The target is a bacterial sensory transduction regulator from Actinomycetes.

Target sequence: MSTTDTPPVTLDRVTEAVQAVGFIPFVSATGQVAAILPNRTVRIAVPEGHPVQGVADYPRFFDPSHADEIASALRRLNASTYLPKVTSAITDTGSIALHLQHTFNWVVGATDAQVNAEVSQFIMASISMMNQLDIMFPDQWTKEAANA

Starting antibody Fv, with heavy chain (HC) and light chain (LC) each numbered sequentially: VH: EVKLHQSGAELVNPGASVKISCKAPGYIAFFSLSEWVKQRPGHGLEWIGEINSGDGHTNYNEKFKDKATFTADTSSNTAYMQLSSLTSDDSAVYYCAKNFFVYWGQGTTVTVSS VL: DIELTQSPSSMYASLGERVTITCKASQDIFNWLNWFQQKPGKSPKTLIYHSKNLEDGVPSRFSGSGSGQDYSLIISSLEFEDMGIYYCLQGYDLPDTFGGGTKLELK

Folding the sequences together gives this model.
């Protein structure tokens, strides 16, 4: 139920939430707010006419010879997690990329406290997921590690 | 060598409850998933279940669903397991682990008196 | 639940001997098998993850092999400090399950 108590969630409100939870926000011309972390970027997209999306791209890429092991590991991680969900895709160069994604349930609006809490949860959960991925997949499975 | 720090040994009466804590040092706190394992003398290792402290998600081994309850406090980087309605079969060493068993606690011995 | 059957349940071996411990899963687990060592009075320690990947700090005499349902832990040349109990664990499907353990004792 969207009311004046739960106003619509805008790009400006998401930007303020990223700041309020302790990150430096970077706002793009395309309606995204990025939080820059060591070796990582977490983004929140506020597209017109669509639900707000949290996304992160995992910075390692993997050799497709390990696709089955990677898929089974992502299945296990998704079974242990409400958010974010992790998926894989084949890049244009034929490597495996991993993507973290969450859709915020703000269609009916949200309070500032809700936006702050849910932005914080998304960022911290995404960091935790990526730290888990660092441990689960050996460097020998990466394209860059395979070239070394 | 780092370890998760678990609460100390417990000697308890049958029918009581016990709550075991598992505290992670700061750099490990970035890993939100905590696993719980039971080890009885001569019975090897049994997975009890897990909790994701970031979102509260839990998975319980069906064998322990009515025995164990997981909670977590992210502000203190501490996960908890409560064991209820204790019997002699619950006497064991209980371990916590994080990052899919990369980091382990030192174990907590629970002894249910006869 | 996925059952893991370890063999042997216990064994004696001499220093320098090649030791093989096996773990058979009740179904394909897609290399989601970890190996742990536990010394008396200590927490388990991860040796091998994803069937054949050596954890940092684990001596190179340890190795893992296998696929599908059949996995092995190999110690190429047994050392005094390798005494203990070895467990396999599958993480492919919930609940996670451990093998029954293999007690390794020196002759």
């Amino acid at each position: 139920m969207s009311t004046t108590d739960t106003p619509p969630v805008t790009l400006d409100r998401v930007t303020e939430a990223v700041q309020a939870v302790g990150f430096i926000p970077f706002v793009s011309a395309t309606g995204q707010v990025a939080a820059i972390l060591p070796n990582r970027t977490v983004r929140i997209a506020v597209p017109e006419g669509h639900p707000v999306q949290g996304v992160a791209d995992y910075p390692r890429f993997f050799d497709p010879s390990h696709a089955d092991e990677i898929a089974s590991a992502l299945r296990r991680l998704n079974a242990s997690t409400y958010l974010p969900k992790v998926t894989s895709a084949i890049t244009d160069t034929g490597s495996i990329a991993l993507h973290l994604q969450h859709t915020f349930n703000w269609v009916v609006g949200a309070t500032d406290a809700q936006v702050n809490a849910e932005v914080s949860q998304f960022i911290m959960a995404s960091i935790s997921m990526m730290n888990q991925l660092d441990i689960m997949f050996p460097d020998q499975w990466t394209k860059e590690a395979a070239n070394a | 060598e780092v370890k998760l720090h678990q609460s100390g040994a417990e000697l308890v009466n049958p029918g009581a409850s016990v709550k075991i804590s598992c505290k992670a040092p700061g750099y490990i706190a970035f890993f939100s998933l905590s696993e719980w394992v039971k080890q009885r003398p001569g019975h090897g290792l049994e997975w009890i279940g897990e909790i994701n402290s970031g979102d509260g998600h839990t998975n319980y081994n069906e064998k322990f669903k009515d025995k164990a309850t997981f909670t977590a406090d992210t502000s203190s980087n501490t996960a908890y397991m409560q064991l209820s309605s204790l019997t002699s079969d619950d006497s064991a060493v209980y371990y916590c682990a994080k990052n899919f068993f990369v980091y382990w606690g030192q174990g907590t011995t629970v002894t249910v008196s006869s | 639940d996925i059952e893991l059957t370890q063999s042997p349940s216990s064994m004696y071996a001499s220093l320098g001997e090649r030791v093989t411990i096996t773990c058979k899963a009740s179904q394909d687990i897609f290399n989601w098998l970890n190996w742990f060592q536990q010394k008396p009075g200590k927490s388990p320690k991860t040796l091998i993850y994803h069937s054949k990947n050596l954890e940092d700090g684990v001596p190179s005499r340890f190795s893992g092999s296998g696929s599908g349902q059949d996995y092995s832990l190999i110690i190429s040349s047994l050392e005094f400090e390798d005494m203990g109990i070895y467990y396999c664990l599958q993480g492919y499907d919930l609940p996670d399950t451990f093998g029954g353990g293999t007690k390794l004792e020196l002759k």

All structures and binding effects here are computed predictions, not measurements.

## Round 1

Introducing HC S to G at position 32, HC G to R at position 56 and LC L to Y at position 94 is predicted to lower affinity sharply. In the reference, currently the starting design, HC S32 hydrogen-bonds to target S128, HC G56 grazes target Y82, and LC L94 rests against target R76. The variant has no reliable docked structure, and the three effects can't be separated.

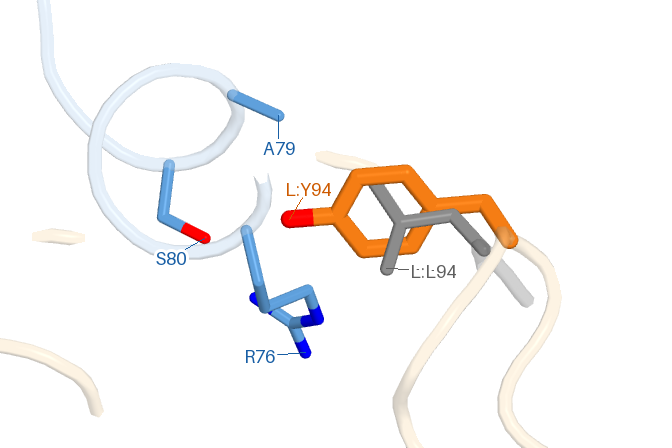
LC L to Y at position 94 near target R76, A79 and S80, overlaid on the reference pose, with the old side chain gray, the new one orange and the target blue. Dashes in these pictures mark polar contacts in a single prediction; a bond that most other predictions lack is treated as absent in the text.

## Round 2

The HC H to K substitution at position 57 severely compromises predicted affinity. HC H57, in CDR-H2, lies against target S80, T81 and Y82. Lysine swaps a flat ring for a flexible, charged chain, which may fit poorly in this version of the binder, but no dependable pose emerges to check that.

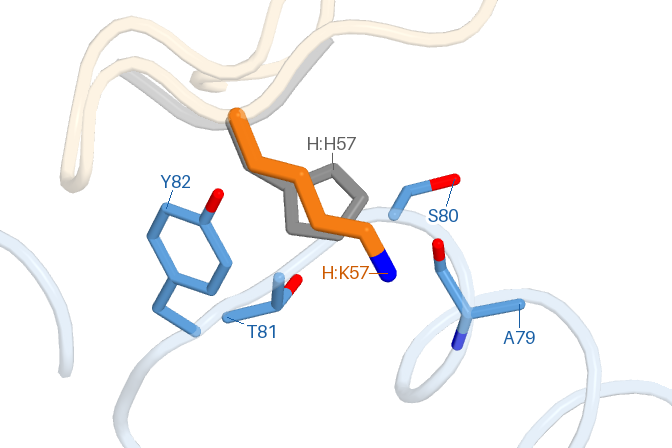
HC H to K at position 57, overlaid on the reference pose beside target A79 to Y82.

## Round 3

Scoring HC L to F at position 33, HC N to D at position 52 and LC D to L at position 96 suggests far poorer binding. HC L33 touches target S80, HC N52 hydrogen-bonds to that residue's backbone, and LC D96 forms a salt bridge with target R76. Added bulk, a lost amide donor or the missing charge could each explain why the variant fails to dock convincingly.

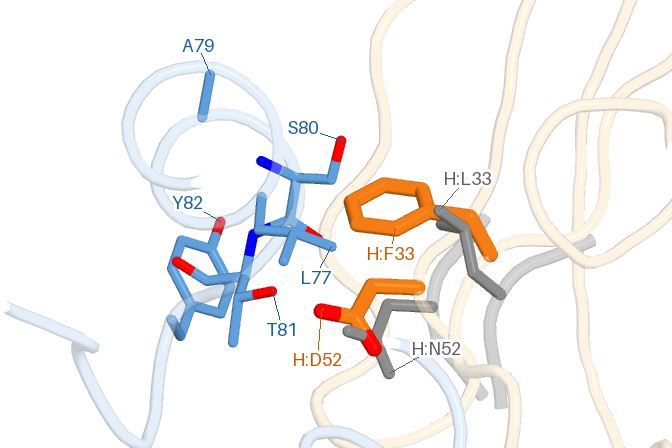
The substitutions at HC 33 and 52, overlaid on the reference pose near target L77 and A79 to Y82.

## Round 4

Introducing HC F to E at position 100 lowers predicted affinity drastically. HC F100, in CDR-H3, packs against target R76. An acid beside an arginine sounds attractive, yet the model finds no trustworthy complex. The spot probably needs the ring's broad nonpolar surface.

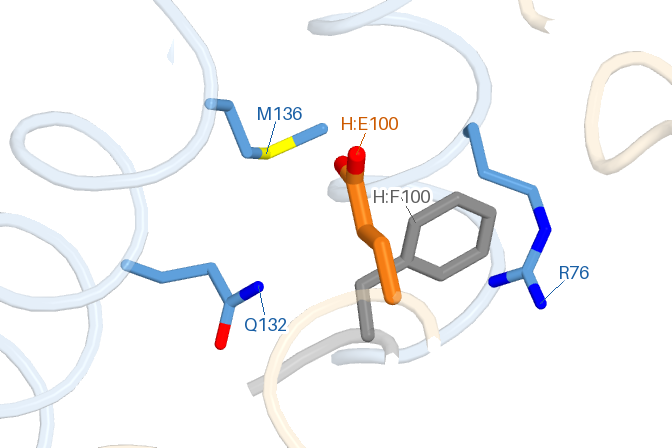
HC F to E at position 100, overlaid on the reference pose with target R76, Q132 and M136.

## Round 5

The HC N to G substitution at position 52 badly compromises modelled affinity. Glycine can't supply the side-chain hydrogen bond to the target S80 backbone, and it may loosen CDR-H2 as well. Either could account for the uncertain pose.

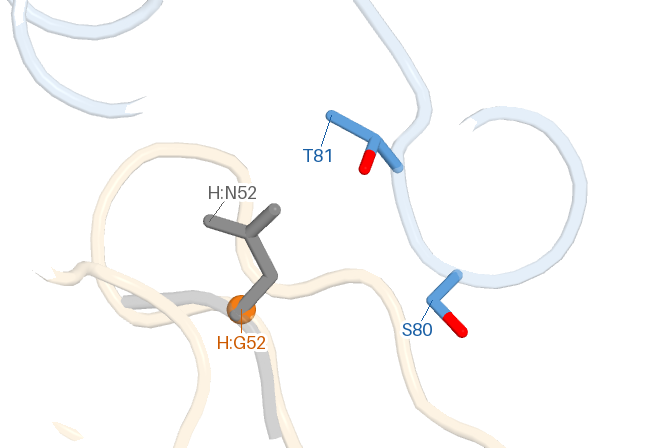
HC N to G at position 52, with target S80 and T81.

## Round 6

Scoring HC F to A at position 31 with HC D to N at position 55 suggests much weaker binding. HC F31 covers target N131 and I135, while HC D55 hydrogen-bonds to the backbone of target Y82 and L83. Alanine gives up most of that nonpolar surface, and asparagine may accept backbone hydrogen bonds less well. With no credible complex, neither can be singled out.

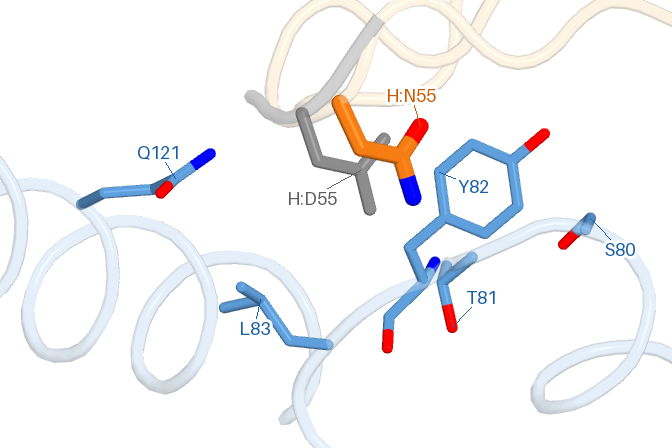
HC D to N at position 55, with target S80 to L83 and Q121.

## Round 7

Introducing HC F to Y at position 30 with HC H to K at position 57 is predicted to lower affinity greatly. HC F30 leans on target M124 and bonds to target S128 through its backbone. Docking is again unreliable, but the lysine alone does that in round 2, so this says little about the tyrosine.

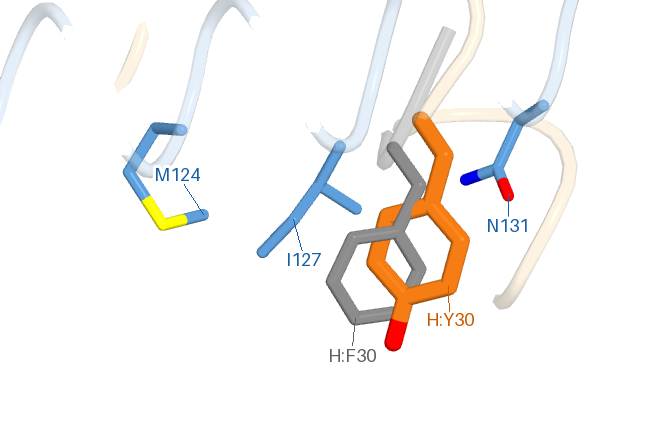
HC F to Y at position 30, overlaid on the reference pose near target M124, I127 and N131.

## Round 8

The combination of HC F to G at position 100, LC Y to F at position 92 and LC L to I at position 94 heavily compromises predicted affinity. HC F100 and LC L94 both press on target R76, and LC Y92 sits against target S72. No settled pose results. Losing the HC F100 ring is a plausible cause, given round 4, though it isn't isolated here.

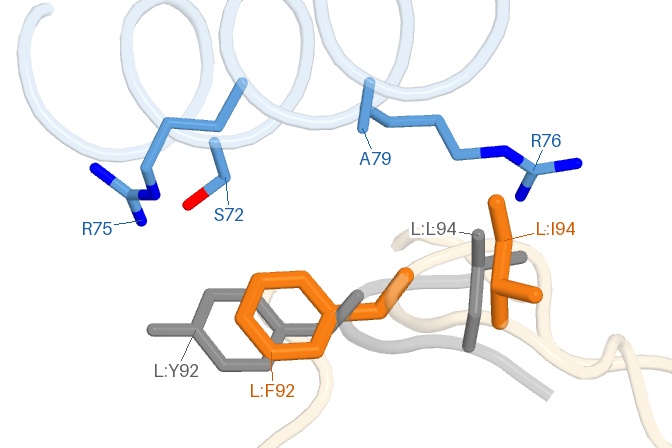
The substitutions at LC 92 and 94, with target S72, R75, R76 and A79.

## Round 9

Scoring LC D to R at position 96 suggests far worse binding. The aspartate in CDR-L3 pairs with target R76, so this puts a positive charge where the arginine's partner used to be. A lost salt bridge plus repulsion is the likely reason the model can't place the variant with confidence.

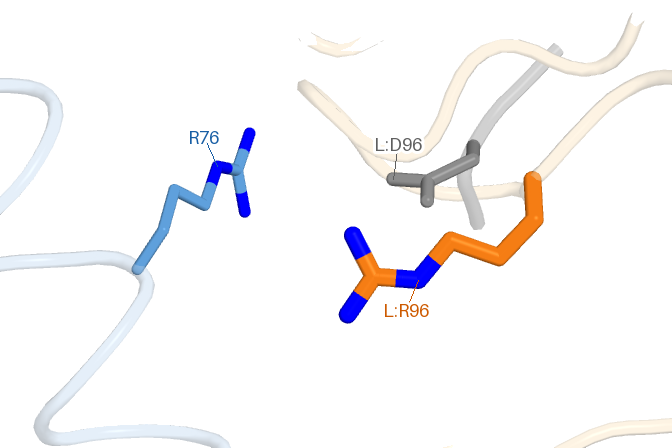
LC D to R at position 96, with target R76.

## Round 10

Introducing HC F to Y at position 30 with HC H to I at position 57 cuts predicted affinity steeply. The original rings contact target M124 and target S80 to Y82, respectively, and the variant has no dependable pose. Branched isoleucine may be a poor stand-in for histidine, but the tyrosine's share is unknown.

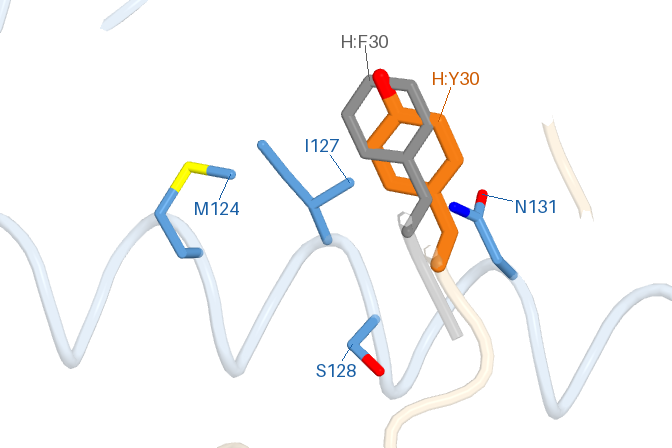
HC F to Y at position 30, overlaid on the reference pose near target M124, I127, S128 and N131.

## Round 11

The LC L to Q substitution at position 94 strongly compromises computed affinity. Leucine packs against target R76, whereas glutamine makes no lasting contact. LC W32 picks up contact with target R76, and HC H57 loses target T81. A polar amide seems unable to replace the nonpolar support beside the arginine.

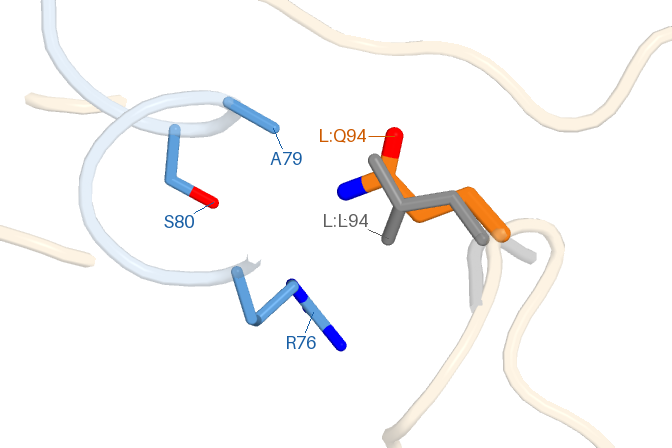
LC L to Q at position 94, with target R76, A79 and S80.

## Round 12

Scoring LC Y to D at position 92 suggests better binding. Tyrosine rests on target S72, while aspartate hydrogen-bonds to it and adds a salt bridge with target R75, keeping the backbone bond to that arginine. Matching this polar, positive patch probably drives the gain.

Elsewhere, HC E35 gains a salt bridge with target R76, and LC W32 reaches target F137 and the target E69 backbone. HC F31 loses target N131, and LC G91 loses its backbone bond to target R76. This variant becomes the reference.

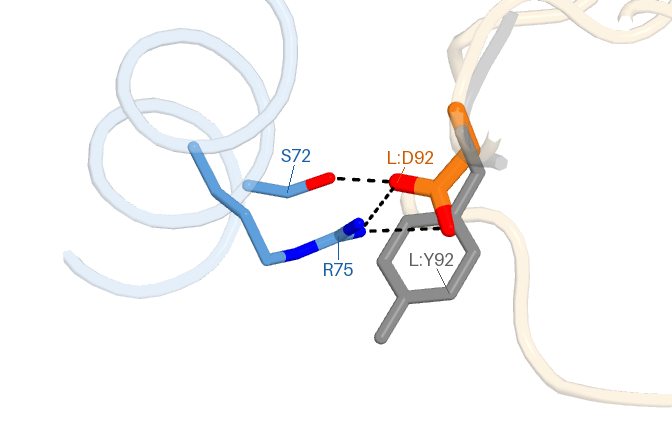
LC Y to D at position 92, with target S72 and R75.

## Round 13

Introducing HC G to L at position 54 with LC F to Y at position 30 raises predicted affinity. In the current reference HC G54 only brushes target Q121. Leucine makes a backbone hydrogen bond there and packs against target M124 and A125. LC Y30 covers target D68, E69 and S72 just as the phenylalanine does. The visible change is at HC 54, but neither substitution is tested alone. Both carry forward.

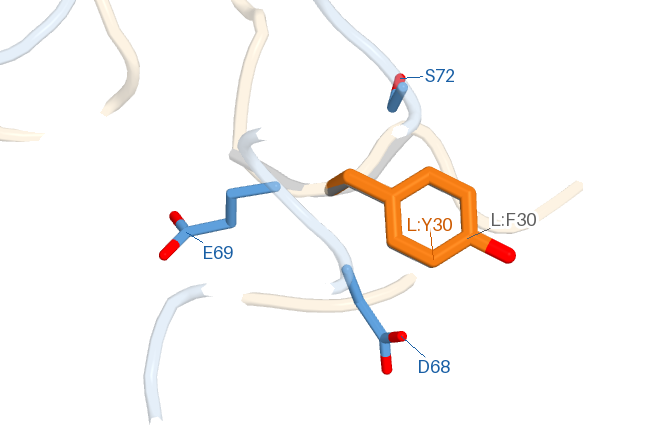
LC F to Y at position 30, with target D68, E69 and S72.

## Round 14

The pairing of HC S to H at position 32 and HC L to N at position 54 leaves predicted affinity about the same. Histidine trades the hydrogen bond to target S128 for packing. Asparagine keeps the contacts with target Q121 and A125 but loses M124. Both positions may be tolerant, or the effects may cancel. The reference is unchanged.

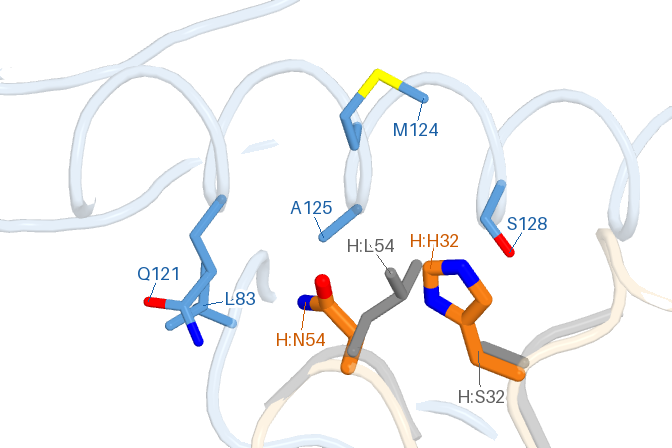
The substitutions at HC 32 and 54, with target L83, Q121, M124, A125 and S128.

## Round 15

Scoring LC L to A at position 94 suggests poorer binding. Leucine now spans target R76 and A79, and alanine hardly reaches R76. The HC E35 salt bridge to target R76 also disappears, as do the hydrogen bonds from HC N52 and H57 to the target backbone. Leucine's bulk appears to steady the surrounding interface, so it stays.

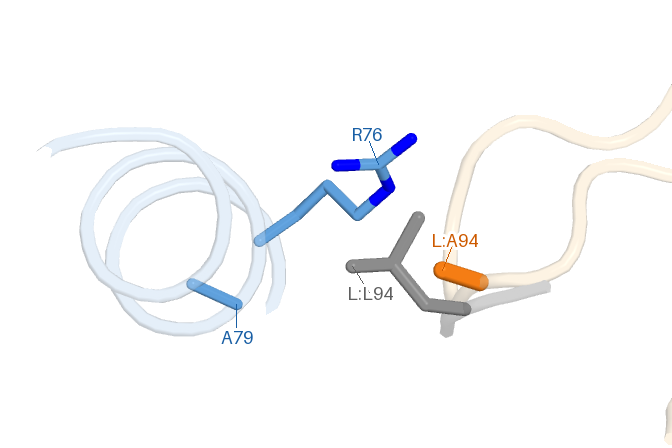
LC L to A at position 94, with target R76 and A79.

## Round 16

Introducing HC F to S at position 30 keeps predicted affinity roughly level. Serine loses the ring's contact with target N131 but retains the backbone hydrogen bond to target S128, so the main chain seems to matter more here. The substitution isn't adopted.

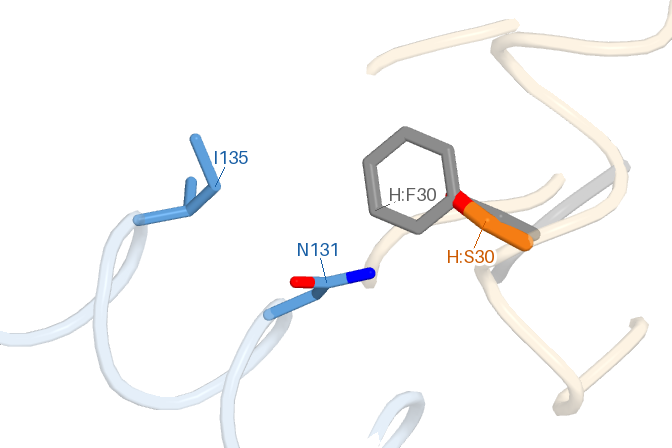
HC F to S at position 30, with target N131 and I135.

## Round 17

The set of HC S to A at position 32, HC H to K at position 57 and LC G to L at position 91 boosts predicted affinity. HC A32 gives up the hydrogen bond to target S128, and LC L91, like glycine, only grazes target R76. HC K57 keeps histidine's contacts with target A79, S80 and T81 and adds Y82, despite sitting near the like-charged target K85. LC W32 gains packing against target E69, while HC L54 loses target M124.

These contacts don't clearly explain the gain, and no single substitution can be credited. The same lysine fares very badly in round 2, so its effect apparently depends on the surrounding sequence. All three are kept.

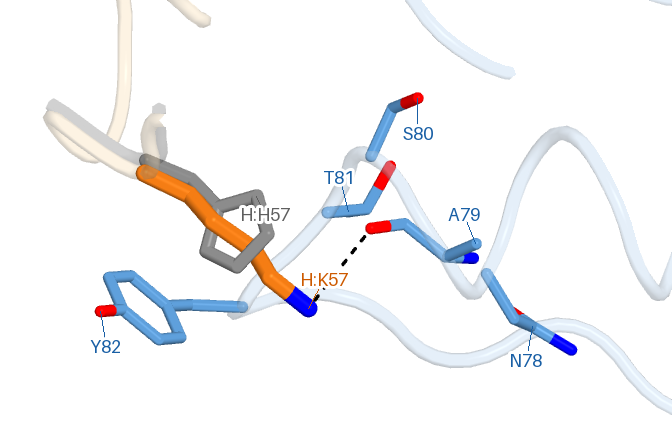
HC H to K at position 57, with target N78 to Y82.

## What this target wants

The round 17 design is the best overall, with a confidently modelled interface and far better predicted binding than the start. It carries HC A32, L54 and K57 and LC Y30, L91 and D92.

Final sequence: VH: EVKLHQSGAELVNPGASVKISCKAPGYIAFFALSEWVKQRPGHGLEWIGEINSLDGKTNYNEKFKDKATFTADTSSNTAYMQLSSLTSDDSAVYYCAKNFFVYWGQGTTVTVSS VL: DIELTQSPSSMYASLGERVTITCKASQDIYNWLNWFQQKPGKSPKTLIYHSKNLEDGVPSRFSGSGSGQDYSLIISSLEFEDMGIYYCLQLDDLPDTFGGGTKLELK

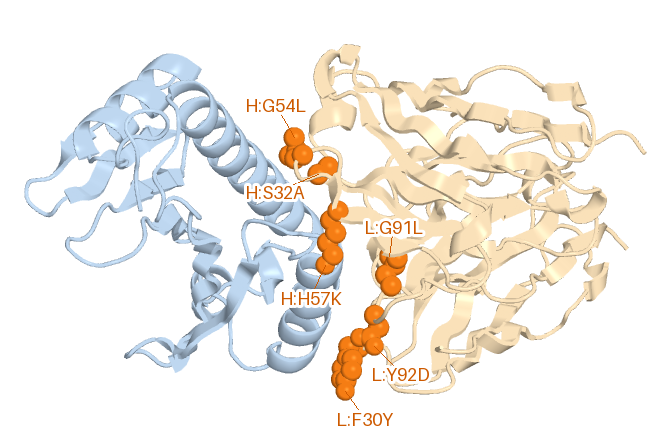
The final complex, with the target pale blue, the binder pale orange and side chains that differ from the start as orange spheres.

The predictions favor surrounding target R76 with both charge and nonpolar surface: acids at HC 35, HC 50 and LC 96, phenylalanine at HC 100 and leucine at LC 94. They also favor aspartate at LC 92, facing target S72 and R75.

Along target A79 to L83, the modelled interface relies on backbone hydrogen bonds, with HC N52 the best-supported partner, alongside HC D55 and N59. The rings of HC F31 and LC W32 cover the region around target I135 and M136, though neither is tested alone. HC 30, 32 and 54 look more forgiving, and HC 57 depends on context.

The predictions argue against a positive charge at LC 96, an acid at HC 100, glycine at HC 52, and a small or polar side chain at LC 94.